User: A loop phenylalanine stands out at this site on a PKD domain-containing protein from Bacteria division WOR-3.

Target: MSIRRAWRAGVLVLLGACEMAGPLGGENHRPWSPAVSGPSAALVGERLEFSVVVFDPDGDRVRVFVAWGDGDTSDYGEFVFSGAEVIFEHSYREPGTFSISARCHDLEPKFSDWSRPRAVSVTRP

Starting minibinder: RLRKLEGRFDVRLFAKDGTEYRFTDYLVYEDLDDPDAFYIRRPNVKNISIRITAEKYTAIITKR

Computed backbone of the complex, before any changes:
């Protein structure tokens, strides 16, 4: 059974042409460093969400991963469209100040620079 | 706060310029704190989701 759900009356059939998939010429460029946002303070064991926005200047699909600063990294996200907001969940097992950064790459692959590190201060409850 | 919708879904997103993005066989979560946003996630991928907002996209969500 197919149930169609309109997201808050946002269901539109847009007739705008998606004609711009064609090549625009020029070189394929590296993706931009992802933009990372999220909490700057947390408790040990707390489930945190970090928002990572990806962008590729050529409109290529990219995937991103996060270095958590605690010795772990995320899995890669899926290849997504430029401009997508990808949410990564993580919890820290120890107190401390951890430096979080993210990096993405396109299909070639060409890699972005790492995002500017951001600090998360983790304390015990 | 997120609420998981039961089942699997196909999601079609339409950006303001008319570009369409398709996601097949995804989990969908409602954001109970933001009625203008929802999240999608593949069943085999934990801790990573995509946040979709009505500010940027129109969506058609079809239960499989």

How do they meet?

Expert: All structures and binding outcomes here are computed predictions, with no assay behind them. The phenylalanine is target F81, surrounded by binder L13, Y21, F23 and Y57. Binder strand 5 and the loop before it form backbone hydrogen bonds with target E85, I87 and E89. This design is the first parent, the running best on which variants are built.

User: Are R51Q, I61L and K63R likely to hurt the interaction?

Expert: Yes, they likely hurt it badly. In the parent, R51 on strand 5 forms a salt bridge with target E85 and lies against I87, while strand 6 residues I61 and K63 only graze target I3 and M1. Losing the arginine's charge may be the main cost, but the variant cannot be placed reliably.

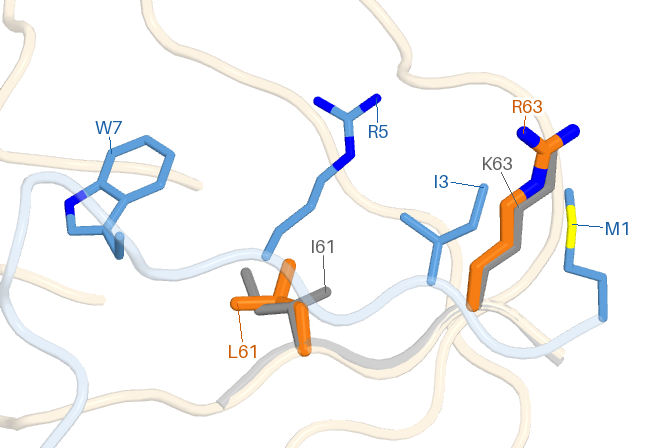
I61L and K63R are overlaid on the parent's pose near target M1 and I3, with old side chains gray, new ones orange and target residues blue. These views use one predicted model apiece and draw its polar contacts as dashes; the description keeps to bonds found in a majority of the models.

User: How does a variant with L13Y, F14L and A37Q compare with the parent?

Expert: It probably underperforms. On strand 2, Y13 still meets target F81, but the smaller leucine at 14 loses target L14. Strand 4 position 37 gives up a faint contact with target W7, and the binder shifts. Reduced hydrophobic contact could explain the decline.

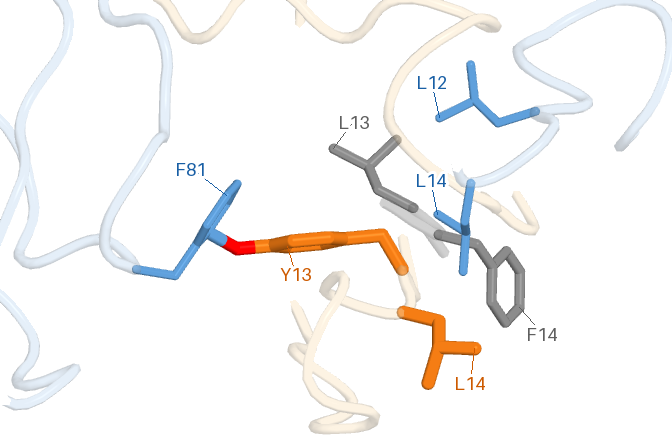
L13Y and F14L are shown with target L12, L14 and F81.

User: Do I50R and Y57V improve binding, or are they a liability?

Expert: They are a severe predicted liability, leaving no dependable pose. The parent's I50, on strand 5, rests against target V80, and its loop residue Y57 against target F81. Arginine presumably brings charge into a greasy contact, while valine lacks the ring's reach.

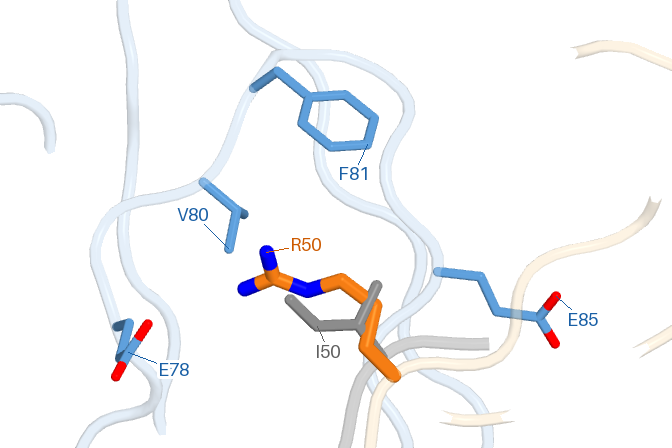
I50R is overlaid on the parent's pose near target V80 and F81.

User: Would F23I with S49V hurt the interaction?

Expert: Yes, a large loss is expected. In the parent, F23 on strand 3 contacts target F81, and S49 on strand 5 pairs its backbone with target I87. Both replacements branch close to the backbone and might crowd these spots, though no trustworthy pose emerges to confirm that.

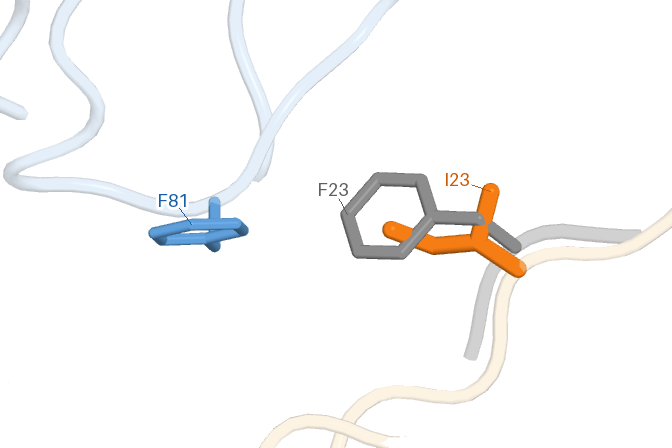
F23I is overlaid on the parent's pose beside target F81.

User: Evaluate E20A, F38L and R51K against the parent.

Expert: This variant probably falls short. Position 20 on strand 3 stays out of contact, and L38 on strand 4 still meets target W7. K51 keeps the backbone bond and packing but loses the salt bridge to target E85, hinting that arginine's broad charged tip suits that glutamate better.

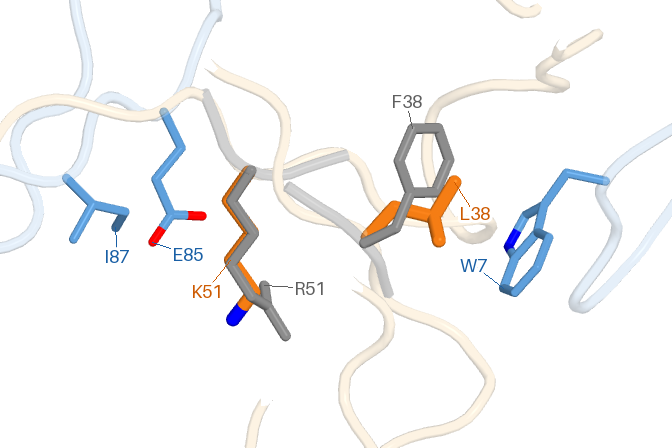
R51K and F38L are shown with target W7, E85 and I87.

User: Are E30L and V45L an improvement or a liability?

Expert: They improve predicted binding, and this variant becomes the parent. Position 30 on strand 3 has no lasting contact either way. In the loop before strand 5, L45 reaches target E78, which valine did not. Its extra length plausibly lets it lie along the glutamate's nonpolar stem.

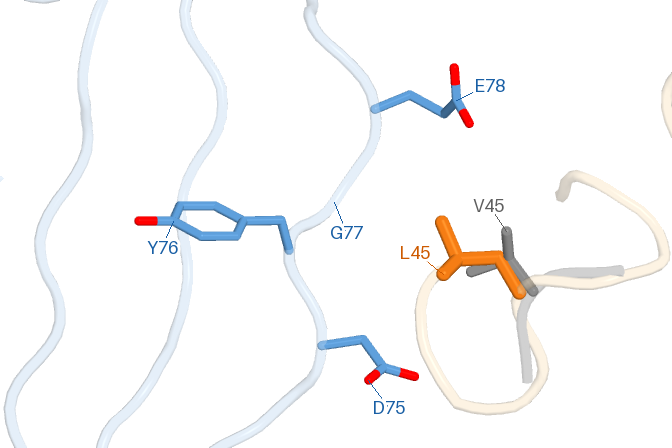
V45L is shown with target D75, Y76, G77 and E78.

User: Are D34N, A37V and N44D likely to do harm?

Expert: No, the interaction probably stays the same, and the parent is kept. Neither loop positions 34 and 44 nor strand 4 position 37 holds the target, before or after. The binder shifts and its Y26 gains packing and a hydrogen bond with target E78, without evident benefit.

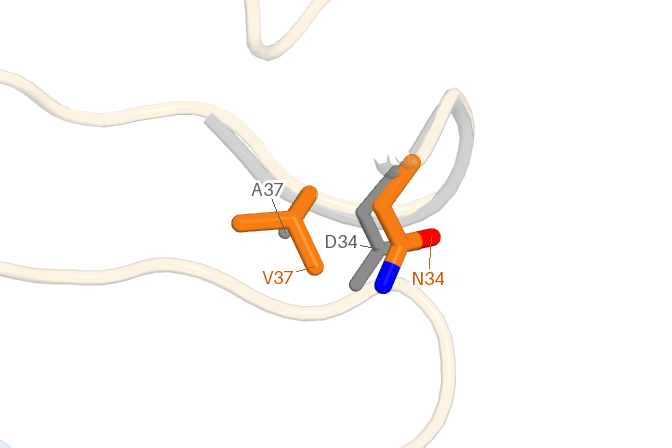
A37V and D34N are shown with no target residue near enough to draw.

User: How do R1S, L30E, N44D and N47G compare?

Expert: They probably match the parent, which stays. S1 loses a salt bridge to target E49. In the loop, G47 gives up packing against target E89 but keeps the backbone bond, and binder Y26 again engages target E78, perhaps compensating. Positions 30 and 44 remain out of contact. Reverting 30 without a net cost suggests that L45 drives the earlier gain.

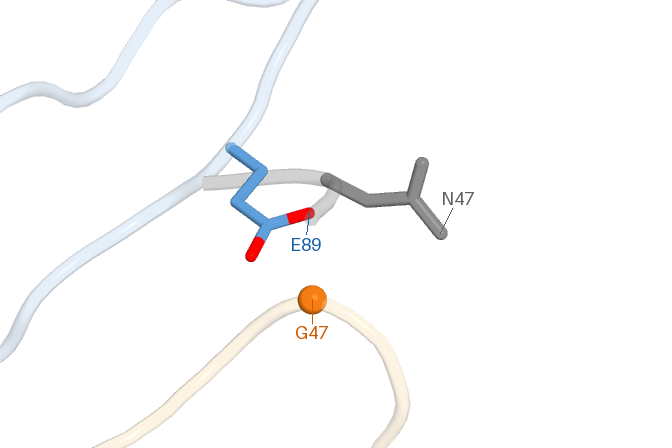
N47G is shown with target E89.

User: Do L2N, F9Y and A37V help or hinder?

Expert: They are predicted to help, and all three carry forward. They lie on strands 1, 2 and 4, where neither old nor new side chains touch the target consistently. The pose changes, but the contacts don't explain the gain.

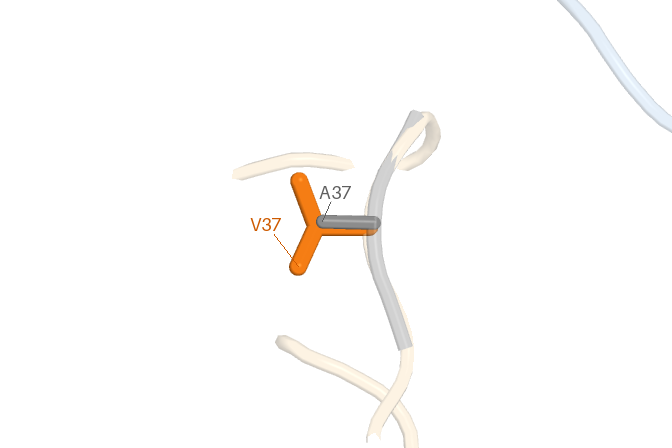
A37V is shown with the old binder overlaid on the new pose and no target residue close enough to draw.

User: Would Y9L, K16Y, R42N and K63F weaken the interaction?

Expert: Yes, probably by a lot, and no reliable pose results. Of these positions, only loop residue R42 engages the target in the parent, through packing and a salt bridge with E78. Short, neutral asparagine might lose both, although the other substitutions could disturb the fold.

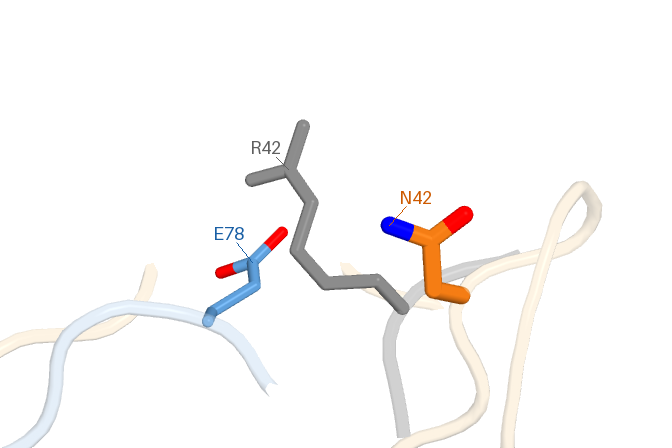
R42N is overlaid on the parent's pose beside target E78.

User: Evaluate I48P, I50F and A54G.

Expert: They probably fall far below the parent, with no credible placement. On the parent's strand 5, I48 nestles against target D75, G77 and F88, and I50 against target V80; loop residue A54 has no steady partner. Proline could distort the pairing strand, and phenylalanine may be too bulky at 50.

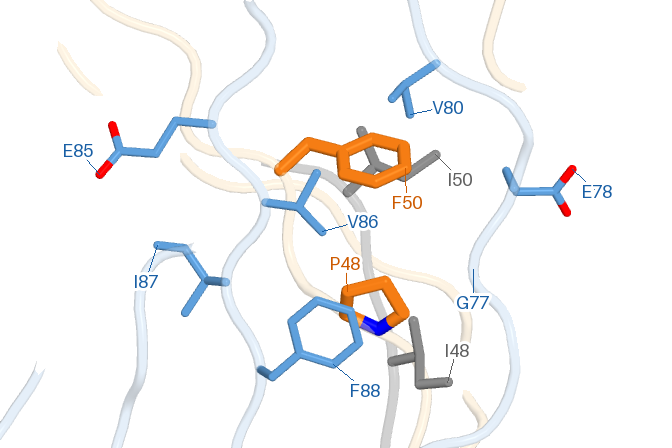
I48P and I50F are shown with target G77, V80 and F88.

User: Are K16R, D36E, E55D and I61A a gain or a liability?

Expert: They are a predicted liability. The three loop substitutions preserve charge, and I61A trims a strand 6 side chain. The binder moves, but none of these positions steadily contacts the target before or after, so the cause is unclear.

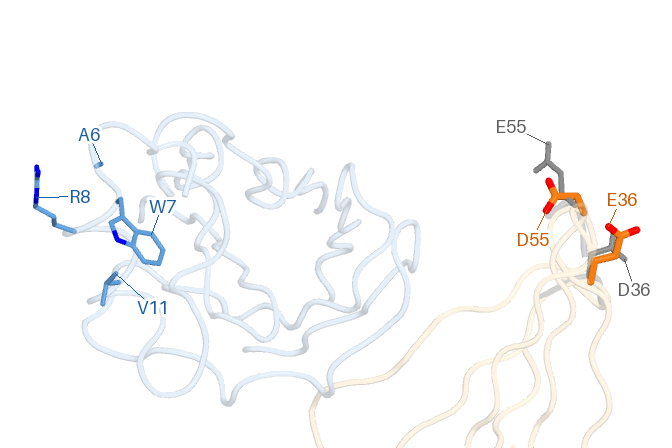
D36E and E55D are shown with target A6, W7, R8 and V11.

User: Are R1S, K4E, F23L and R42K likely to hurt?

Expert: No, they should actually help, and this variant becomes the parent. In a shifted pose, L23 still meets target F81, so a ring seems unnecessary at 23. K42 stays against target E78 without the salt bridge, which therefore looks dispensable. Positions 1 and 4, at the start of the chain, remain out of contact. No single contact accounts for the gain.

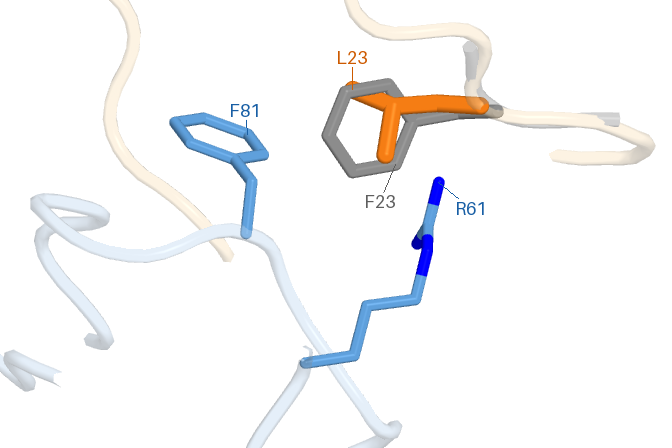
F23L is shown near target R61 and F81, with the old binder overlaid on the new pose.

User: How do R22E, I48T, K56Q and I61Y measure up?

Expert: They probably underperform by a wide margin. T48 keeps target F88 but loses D75 and G77, suggesting that threonine is too small or polar there. Strand 3 position 22 and loop position 56 lose glancing contacts with target R61 and G83. The binder shifts, bringing its Y61 and F38 onto target W7 and its I50 onto target F81, which evidently fails to compensate.

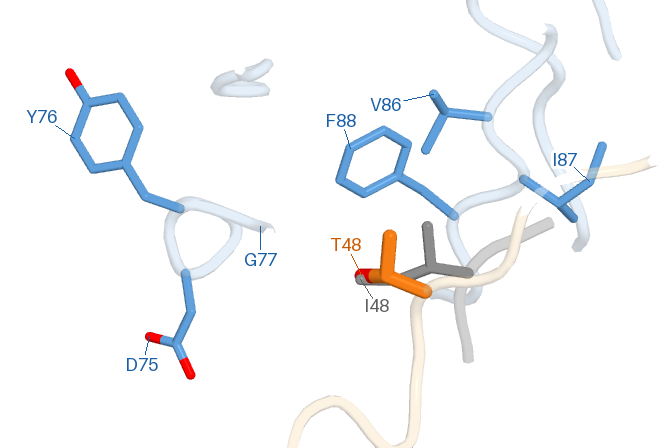
I48T is shown with target D75, G77 and F88.

User: Do L45A and A54Y improve binding or impair it?

Expert: They sharply impair predicted binding. The parent's L45 covers target G77 and E78; alanine reaches neither, and the pose shifts. Y54 finds no partner from its loop. As with valine, a short side chain at 45 seems unable to span the gap.

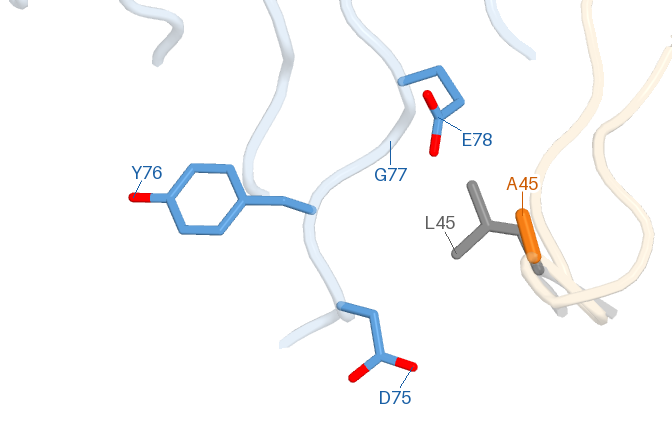
L45A is shown with target D75, Y76, G77 and E78.

User: Would D36S, F38Y and S49G hurt?

Expert: Yes, likely a great deal. Loop position 36 trades a light touch on target I3 for one on L14, which binder Y38 also contacts. G49 keeps its backbone bond to target I87, but the binder moves and its L45 leaves target G77 and E78. Glycine may loosen strand 5, or the tyrosine may favor a poorer pose.

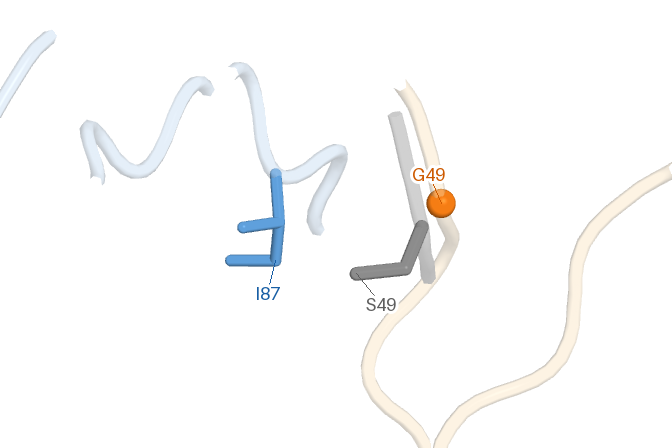
S49G is shown with target I87.

User: Which design comes out best, and what does this target want?

Expert: The best carries R1S, L2N, K4E, F9Y, F23L, E30L, A37V, R42K and V45L. It is predicted to bind far better than the start, with a confidently modelled interface.

Final design: SNRELEGRYDVRLFAKDGTEYRLTDYLVYLDLDDPDVFYIRKPNLKNISIRITAEKYTAIITKR

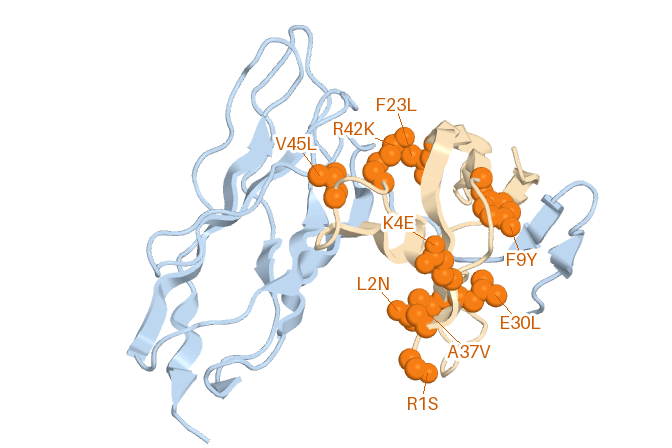
The final complex shows the target in pale blue, the binder in pale orange and the substituted side chains as orange spheres.

The predictions favor backbone pairing from binder N47, S49 and R51 to target E89, I87 and E85, with arginine at 51 adding a salt bridge and binder Y39 covering target I87. Beside that pairing, they favor aliphatic side chains: I48 against target D75, G77 and F88, I50 against target V80, and L45 reaching target G77 and E78. A long, positive side chain at binder 42 also suits target E78. Target F81 is best surrounded by leucines and aromatics, here binder L13, Y21, L23 and Y57.

Because substitutions come in groups, individual blame is uncertain. Still, the predictions argue against shortening binder 42, 45 or 57, and against proline or threonine at 48, glycine or valine at 49, charge or extra bulk at 50, and replacing arginine at 51.